# Fitting a nanobody to phosphohistidine phosphatase

The surface this nanobody covers on phosphohistidine phosphatase from Pseudomonadota spans a strand and its neighbouring helices and loops. It mixes aromatic and charged side chains with accessible backbone.

Target sequence: MKRLTLLRHAKSSWGQPGLADHDRPLNQRGQHDAPLMARRLVTHDVRPSLIVTSSAKRARQTAKLLAREIGYPIEFMHTEKSLYLADPTTILEVIETQEDAFSDIIICCHNPGITDLANQLSGLAIDNVPTCGMVIITTDTDHWSEIASSARSFIGFDYPKKTQ

Starting nanobody: DVQLVESGGGLVQPGGSLRLSCAASGFDISDYVLSWFRQAPGKEREFIGAIVWSPATTYYADSEKGRFTISRDNSKNTLYLQMNSLRPEDTAVYYCAARPVMSESRRGRNFYWGQGTLVTVSS

In silico complex, binder last:
């Protein structure tokens, strides 16, 4: 059994003049939301064996804050540059090429690709995954390469402003 | 070339202890995360835990039973797995693995395996 968490990076700042999009940091709201959502991951029984993040600063910062909150050493995170502003096909390819021994994976990246992929894998009609929102899916397959062709179970869609 | 060579496997009785080694060479170890995995007969490979080399930080799978400890010897570029209170269900091929901290290609090789060392727990 494998578990996948699709996580949109937390809210970022508009940046300073001249700062590239890739380098935009989290704003104060995003810095608050990431640890909050990390604690909610624990209530969904998510225990990542691997955290994969886009190289964008806002995604790396989201993943780092989340990792610290759940006791995942930030040095174990994997940065995958192809996840930067990736479409759903690219995100899926990154998932499909992961080592099968990593049974609980978090992918931190961007919209609209992450919303589109979440809908493809869950069968839901989510209009928008908000910043720091997460979609959690399980599958019975032993191979990440088979996730799109295997039976999947939707576990939860959670985000900072969701009423508990 | 990335090389990972495991050693220290063998036959051990239930309740016994064993220490596995993985000698790493051919890469800048500080750019990599080193890990232990195992594969029991007829099962998928299972993640045990990992270590980042500097600072030396360990992380264990949630299913880890608290009987295994990962450590390193920085002077020898060697990763260890100390296994205590061994049980017959710990019988598996144990693998050392390495992955880079960062990759650029979704299709590039991101994971290297050692050849494995067999641990058999039987009376």
């Amino acid at each position: 059994m494998k578990r996948l968490t699709l996580l949109r990076h937390a809210k970022s700042s508009w940046g300073q003049p001249g700062l590239a999009d890739h380098d935009r940091p989290l704003n104060q709201r995003g810095q608050h939301d990431a640890p909050l959502m990390a604690r909610r991951l624990v209530t969904h029984d998510v225990r990542p064996s691997l955290i994969v993040t886009s190289s964008a600063k806002r995604a790396r910062q989201t993943a780092k804050l989340l990792a610290r909150e759940i006791g995942y050493p930030i040095e174990f995170m994997h940065t995958e540059k192809s996840l930067y502003l990736a479409d759903p096909t690219t995100i899926l390819e990154v998932i499909e090429t992961q080592e099968d021994a990593f049974s609980d994976i978090i992918i931190c990246c961007h919209n609209p690709g992450i919303t589109d992929l979440a809908n493809q894998l869950s069968g839901l009609a989510i209009d928008n995954v908000p910043t720091c929102g997460m979609v959690i899916i399980t599958t019975d397959t032993d191979h990440w390469s088979e996730i799109a062709s295997s039976a999947r179970s939707f576990i939860g869609f959670d985000y900072p402003k969701k009423t508990q | 070339d990335v090389q990972l060579v495991e050693s220290g496997g063998g036959l051990v009785q239930p309740g016994g202890s064993l220490r596995l080694s993985c000698a790493a060479s051919g890469f800048d170890i500080s750019d990599y995360v080193l890990s232990w995995f195992r594969q029991a007969p007829g099962k998928e490979r299972e993640f045990i835990g990992a270590i980042v080399w500097s600072p030396a930080t360990t992380y264990y799978a949630d299913s880890e039973k608290g009987r295994f400890t990962i450590s390193r010897d920085n002077s020898k570029n060697t990763l260890y797995l100390q296994m205590n209170s061994l049980r017959p269900e710990d019988t598996a091929v144990y693998y050392c693995a390495a992955r880079p901290v960062m990759s650029e290609s979704r299709r590039g090789r991101n994971f290297y395996w050692g050849q494995g060392t067999l641990v058999t727990v039987s009376s």

All structures and outcomes here come from computation, not experiment. Numbering is sequential along each chain, not by an antibody scheme. Residues labelled "target" belong to the enzyme, and all others to the binder. Each trial is compared with the template, the best design so far, which changes only where stated.

## Trial 1

Problem: Arg107 forms a salt bridge with target Glu93; Ile29 and Gly108 make no lasting contact. Is the Ile29Leu, Arg107Leu, Gly108Lys variant predicted to strengthen or weaken binding?

Solution: Predicted to strengthen it greatly; this becomes the template. Leu107 gives up the bridge, Lys108 grazes target Thr97, and framework Arg45 gains a salt bridge to target Glu99. That pairing may help, but no single mutation can be credited.

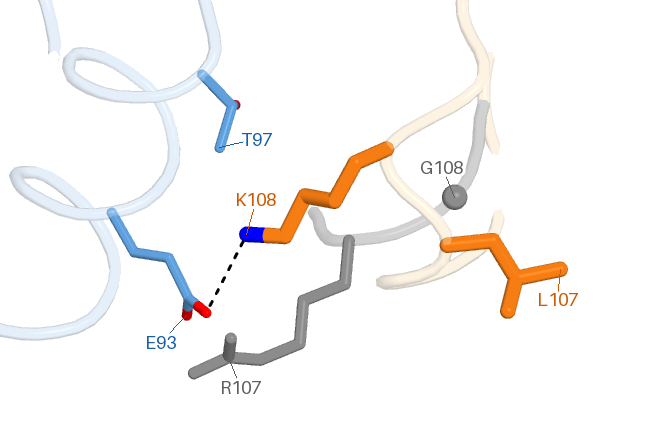
Gly108Lys and Arg107Leu near target Glu93 and Thr97, with old side chains gray, new ones orange and target residues blue. Here and below, any dashes link polar atoms that lie close in one sampled model; only those that persist from model to model count as bonds in the text.

## Trial 2

Problem: Val52 rests on target Glu75 and Phe76, Lys108 grazes target Thr97, and Phe111 lies against target Glu99 and Phe102. With Val52Leu, Lys108Pro and Phe111Leu, is predicted binding stronger or weaker?

Solution: Weaker. Leu111 keeps its partners, but Leu52 loses target Phe76 and Pro108 makes no lasting contact. The binder shifts and Arg45's bridge breaks, which probably contributes.

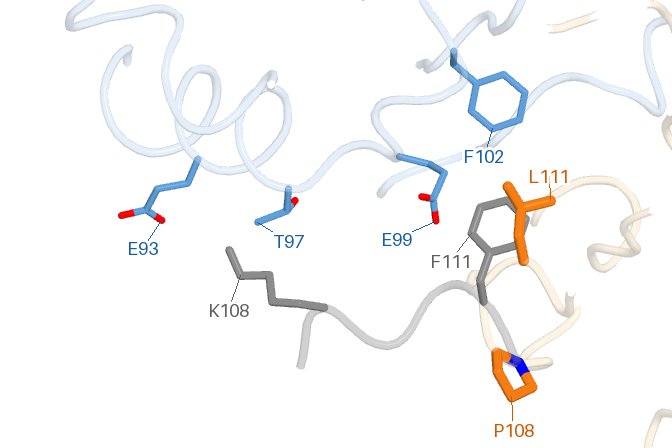
Phe111Leu and Lys108Pro with target Glu93, Thr97, Glu99 and Phe102.

## Trial 3

Problem: Tyr59 hydrogen-bonds to target Pro48's backbone and touches target Tyr72, Pro73 and Phe76. Ser103 hydrogen-bonds along target His78 to Lys81, and Lys108 grazes target Thr97. If we make Tyr59Ile, Ser103Asn and Lys108Tyr, do we lose predicted affinity?

Solution: Yes, it falls sharply. No reliable binding arrangement emerges, so blaming the lost ring or a crowded strand remains conjecture.

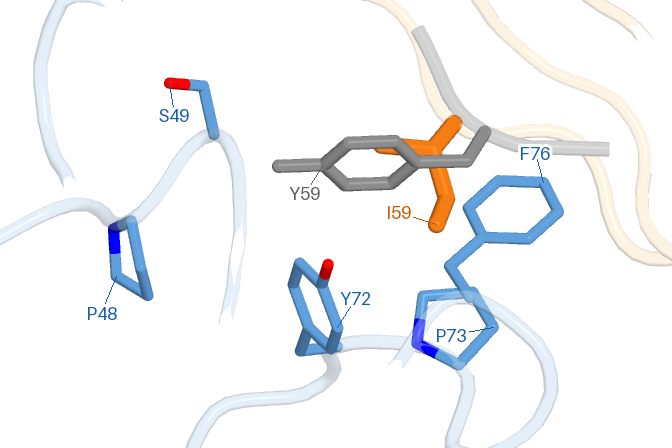
Tyr59Ile, overlaid on the template's pose, near target Pro48, Tyr72, Pro73 and Phe76.

## Trial 4

Problem: Thr58 skims target Pro73 and Phe76, Ser103 bonds to the target strand, and Phe111 contacts target Glu99 and Phe102. Could you say whether Thr58Gln, Ser103Asp and Phe111Asn together favour predicted binding?

Solution: No, they are highly unfavourable, and the binder cannot be placed reliably. Aspartate may repel target Glu80, while asparagine offers little hydrophobic surface.

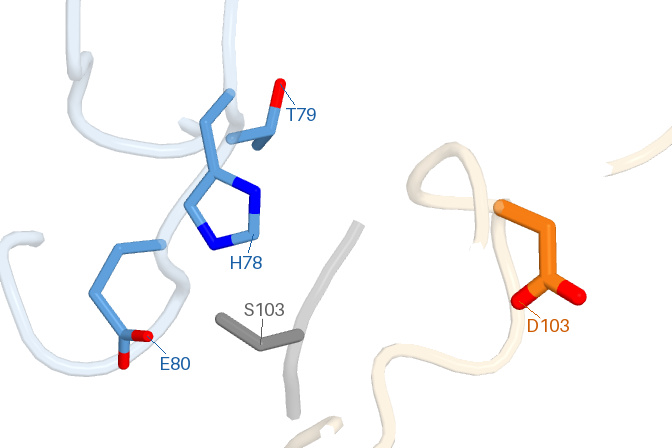
Ser103Asp, overlaid on the template's pose, beside target His78, Thr79 and Glu80.

## Trial 5

Problem: Val101, in the CDR3 loop, pairs backbone to backbone with target Thr79. Is Val101Ser predicted to strengthen or weaken binding?

Solution: Predicted to weaken it. The binder shifts, Ser101 meets target Glu75, and Met102 leaves target Thr79. Valine's branched side chain favours an extended backbone, which probably supports the pairing.

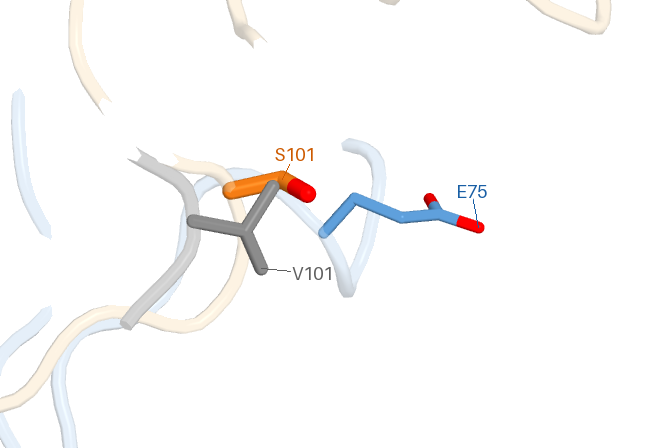
Val101Ser near target Glu75, with the template overlaid on the new pose.

## Trial 6

Problem: Asn110 only brushes target His78. Which word fits the predicted binding of Asn110Ile: stronger or weaker?

Solution: Weaker. Ile110 gains packing against target Thr97, so the contacts do not explain the decline.

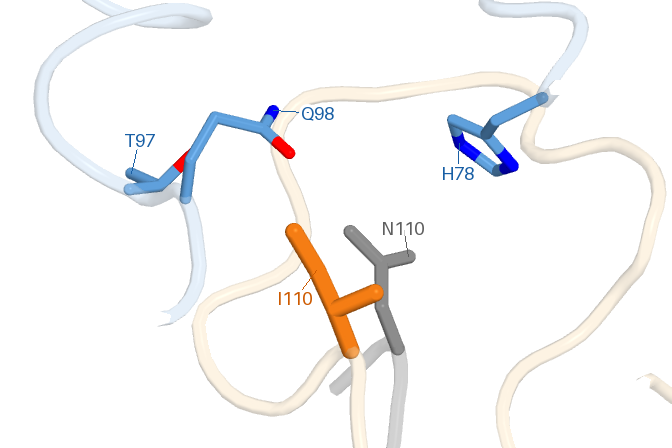
Asn110Ile with target His78, Thr97 and Gln98.

## Trial 7

Problem: Val52 touches target Glu75 and Phe76, Thr57 touches target Glu75, and Pro100's backbone bonds to target His78. If we make Val52Thr, Thr57Val and Pro100Gln, do we lose predicted affinity?

Solution: Yes, it falls steeply. Thr52 loses target Phe76 and Val57 moves to target Pro73. Gln100 keeps its bond to target His78, but Ser103 does not. Removing proline may loosen CDR3, though its effect is not isolated.

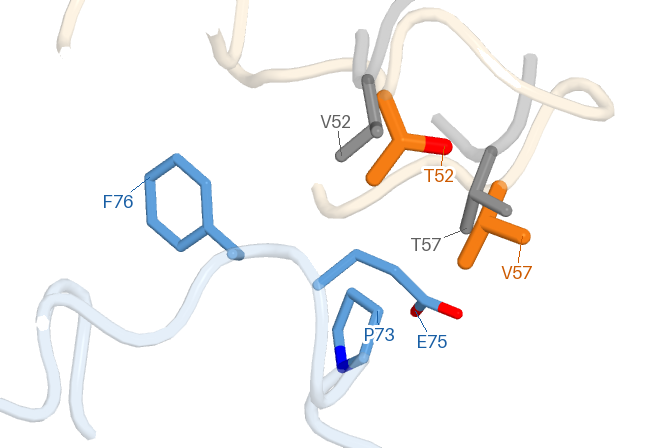
Val52Thr and Thr57Val with target Pro73, Glu75 and Phe76.

## Trial 8

Problem: Neither Arg106 nor Arg109 in the template's CDR3 holds a lasting contact. Is Arg106Tyr with Arg109Pro a favourable change for predicted binding?

Solution: Yes, favourable; both enter the template. Tyr106 lies against target Thr90, Glu93 and Val94 and hydrogen-bonds to that glutamate. Asn110 gains bonds to target Thr97, while Ser103 loses target Glu80. The ring probably suits this helix surface, and Pro109, itself out of contact, may stiffen the loop.

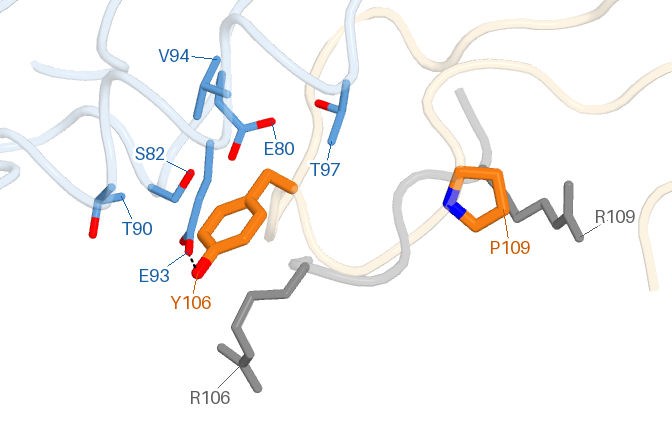
Arg106Tyr and Arg109Pro with target Thr90, Glu93, Val94 and Thr97.

## Trial 9

Problem: Met102 lies across target Thr79 and Lys81. Is Met102Glu predicted to strengthen or weaken binding?

Solution: Predicted to weaken it greatly. Glu102 finds no stable partner and the binder shifts. Despite the lysine's charge, this spot seems to prefer a long nonpolar side chain.

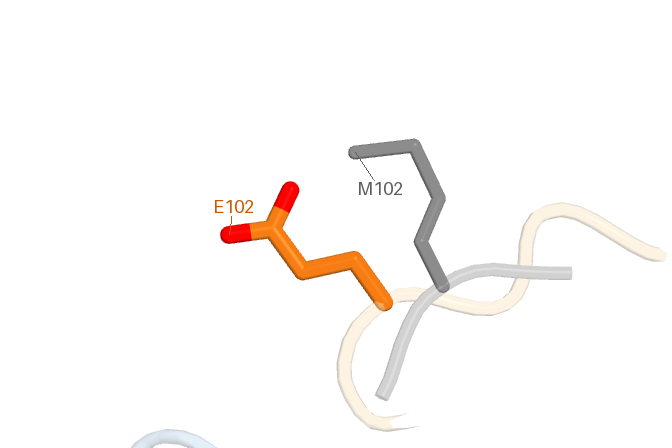
Met102Glu, with the template overlaid on the new pose and no target residue close enough to draw.

## Trial 10

Problem: Met102 covers target Thr79 and Lys81, Tyr106 sits on the target helix, and Asn110 bonds to target Thr97. With Met102Thr, Tyr106Phe and Asn110Pro, is predicted binding stronger or weaker?

Solution: Much weaker. Thr102 and Pro110 lose contact, and Phe106 moves to target Lys81. Shorter reach at 102 and missing hydrogen-bonding groups at 106 and 110 could each contribute.

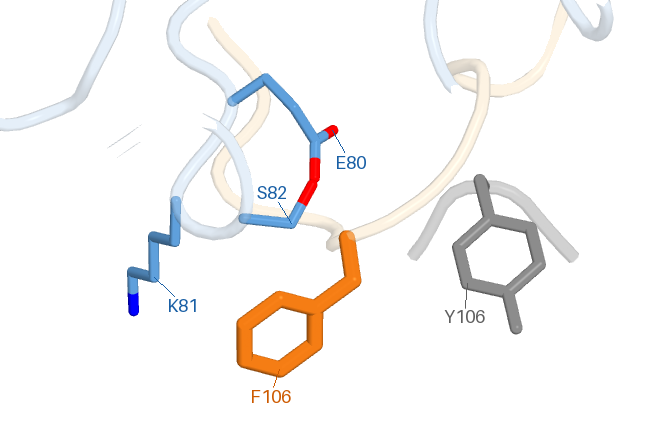
Tyr106Phe near target Glu80, Lys81 and Ser82, with the template overlaid on the new pose.

## Trial 11

Problem: Tyr106 contacts target Thr90, Glu93 and Val94. If we make Tyr106Asn, do we lose predicted affinity?

Solution: Yes, a great deal. Asn106 merely brushes target Glu80, and the binder shifts. This lone mutation supports the tyrosine's importance: asparagine can hydrogen-bond but is probably too small to cover the helix.

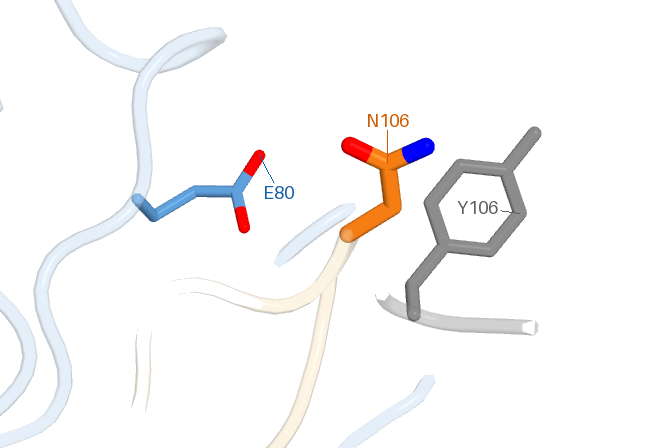
Tyr106Asn near target Glu80, with the template overlaid on the new pose.

## Trial 12

Problem: Tyr59 rests on target Pro73 and Phe76, while Val101 and Ser103 pair with the target strand. Are Tyr59Trp, Val101Leu and Ser103Leu together favourable for predicted binding?

Solution: No, strongly unfavourable. In a shifted pose, Trp59 spreads onto target Arg47 and Ile70 to Tyr72, but Leu101 moves to target Glu75 and Leu103 loses contact. Broader packing apparently cannot replace strand pairing.

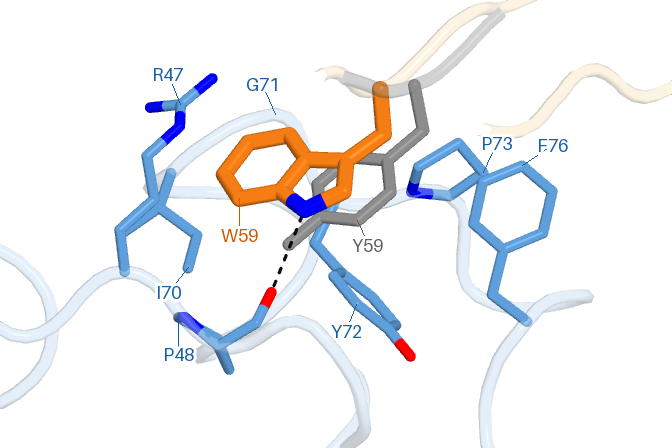
Tyr59Trp near target Arg47, Tyr72, Pro73 and Phe76, with the template overlaid on the new pose.

## Trial 13

Problem: Ala56, in CDR2, has no lasting target contact. Is Ala56Gly predicted to strengthen or weaken binding?

Solution: Predicted to strengthen it; the mutation joins the template. Gly56 is also out of contact, and Asn110 loses a bond to target Thr97, so contacts do not explain the gain. Glycine may let the loop turn more easily.

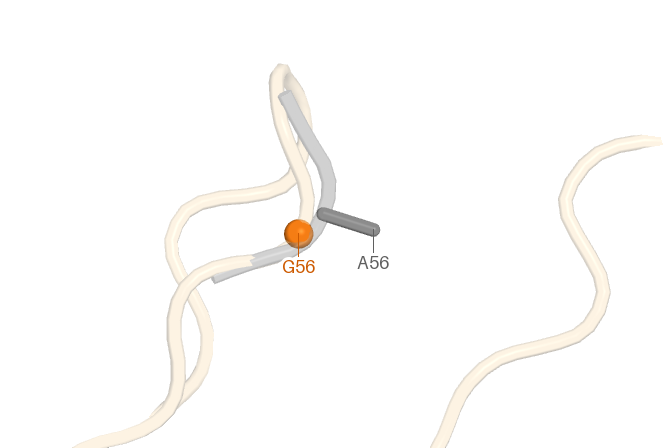
Ala56Gly, with no target residue close enough to draw.

## Trial 14

Problem: Val33, in CDR1, touches target Phe76, and Met102 covers target Thr79 and Lys81. With Val33Ile and Met102Gly, is predicted binding stronger or weaker?

Solution: Much weaker. Ile33 keeps its partner, but the binder shifts and Gly102 only skims target Glu75. Losing methionine's packing is a plausible contributor.

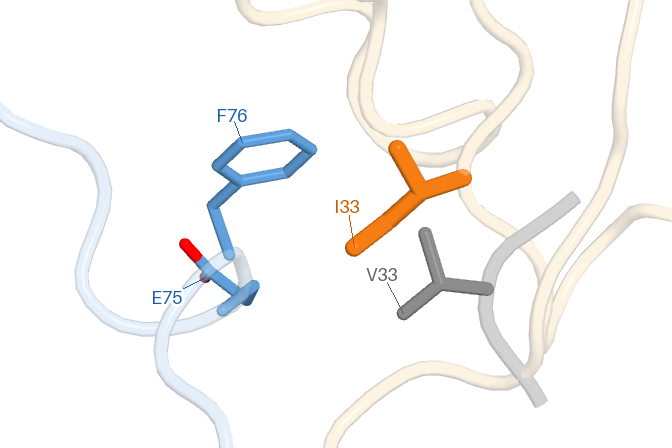
Val33Ile with target Glu75 and Phe76.

## Trial 15

Problem: Tyr59 touches target Pro73 and Phe76, Ser103 bonds to the target strand, and Ser105 grazes target Glu80 and Ser82. If we make Tyr59Arg, Ser103Leu and Ser105Glu, do we lose predicted affinity?

Solution: Yes, it drops sharply. The binder docks differently, with Arg59 meeting target His78 and Glu80, and Leu103 and Glu105 near target Arg47. The new salt bridge from Arg59 seems a poor trade for Ser103's strand pairing.

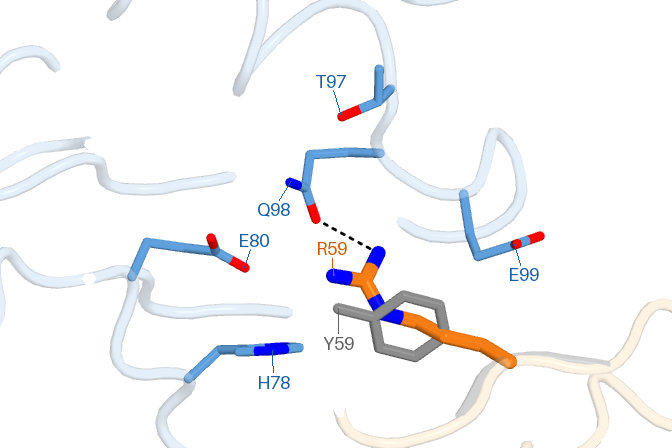
Tyr59Arg near target His78 and Glu80, with the template overlaid on the new pose.

## Trial 16

Problem: Leu34 makes no lasting contact, Met102 covers target Thr79 and Lys81, and Phe111 meets target Glu99 and Phe102. Could you say whether Leu34Met, Met102Gly and Phe111Leu together favour predicted binding?

Solution: No, they are highly unfavourable, and no dependable pose appears. Trimming both contact side chains may remove too much packing.

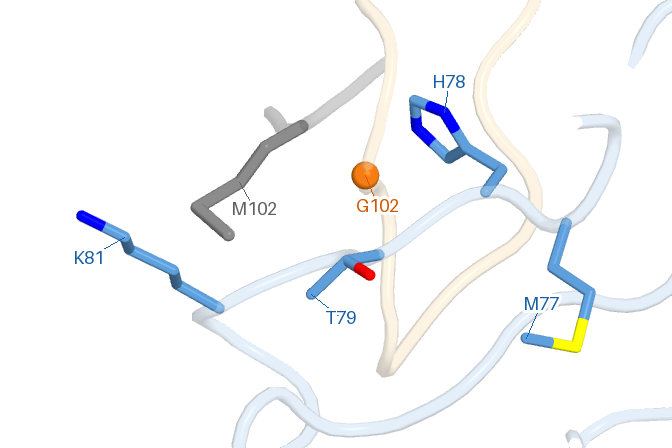
Met102Gly, overlaid on the template's pose, near target Met77, His78, Thr79 and Lys81.

## Trial 17

Problem: Val33 sits against target Phe76. Is Val33Ile alone predicted to strengthen or weaken binding?

Solution: Predicted to weaken it. Ile33 also reaches target Glu75, but the binder shifts and Val101 loses its bond to target Thr79, suggesting little room for extra bulk. The loss is milder than in trial 14, implicating Met102Gly there too.

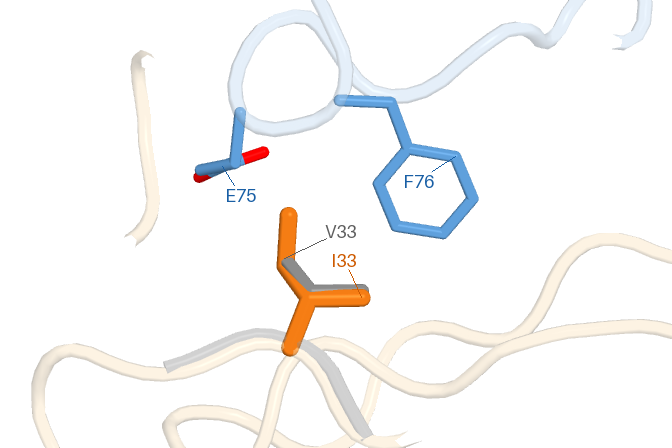
Val33Ile near target Glu75 and Phe76, with the template overlaid on the new pose.

## Trial 18

Problem: Met102 rests on target Thr79 and Lys81, and Phe111 on target Glu99 and Phe102. With Met102Gly and Phe111Leu, is predicted binding stronger or weaker?

Solution: Much weaker, with no trustworthy pose. The loss in trial 16 therefore does not require Leu34Met, and reduced CDR3 packing is the likely cause.

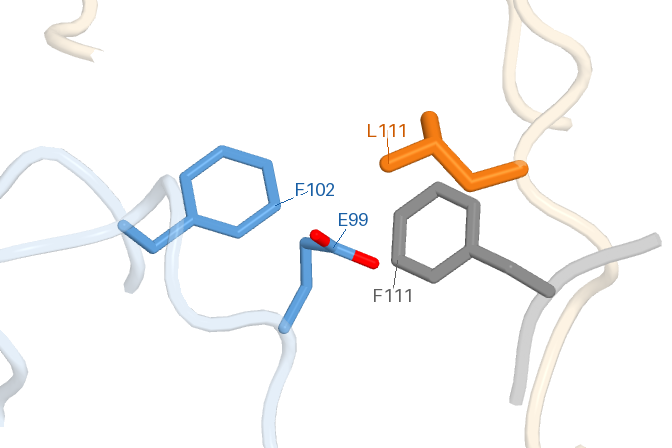
Phe111Leu with target Glu99 and Phe102.

## The best design

The template from trial 13 is best overall and is predicted to bind far better than the start. It carries Ile29Leu, Ala56Gly, Arg106Tyr, Arg107Leu, Gly108Lys and Arg109Pro.

Final nanobody: DVQLVESGGGLVQPGGSLRLSCAASGFDLSDYVLSWFRQAPGKEREFIGAIVWSPGTTYYADSEKGRFTISRDNSKNTLYLQMNSLRPEDTAVYYCAARPVMSESYLKPNFYWGQGTLVTVSS

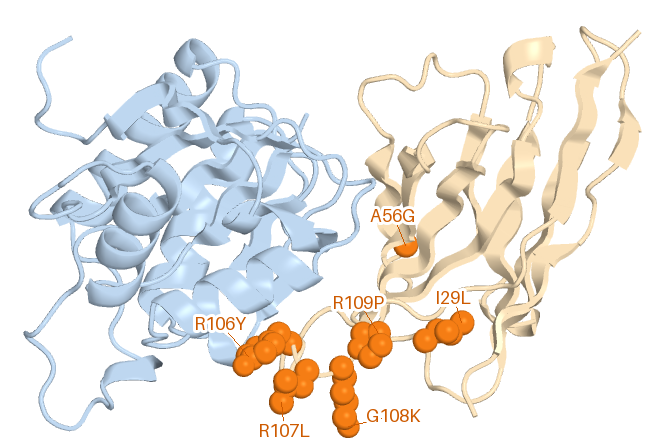
The final complex, with the target pale blue, the binder pale orange and mutated side chains as orange spheres.

## What this target wants

The predictions favour a CDR3 that hydrogen-bonds along target His78 to Lys81, with branched valine at 101, long nonpolar methionine at 102 and, probably, small serine at 103. Tyrosine at 106 extends the interface onto target Thr90, Glu93 and Val94.

On one flank, compact Val33 and aromatic Tyr59 meet target Phe76, and glycine is preferred to alanine at 56. On the other, Phe37, Phe47 and Phe111 gather around target Phe102, while Arg45 pairs with target Glu99.

The predictions argue against shortening or charging 102, shrinking 106, enlarging 33, and placing serine at 101 or isoleucine at 110. Replacing Tyr59, Ser103 or Phe111 also fares poorly, though each is changed only alongside other mutations. Above all, they disfavour new contacts gained at the cost of strand pairing.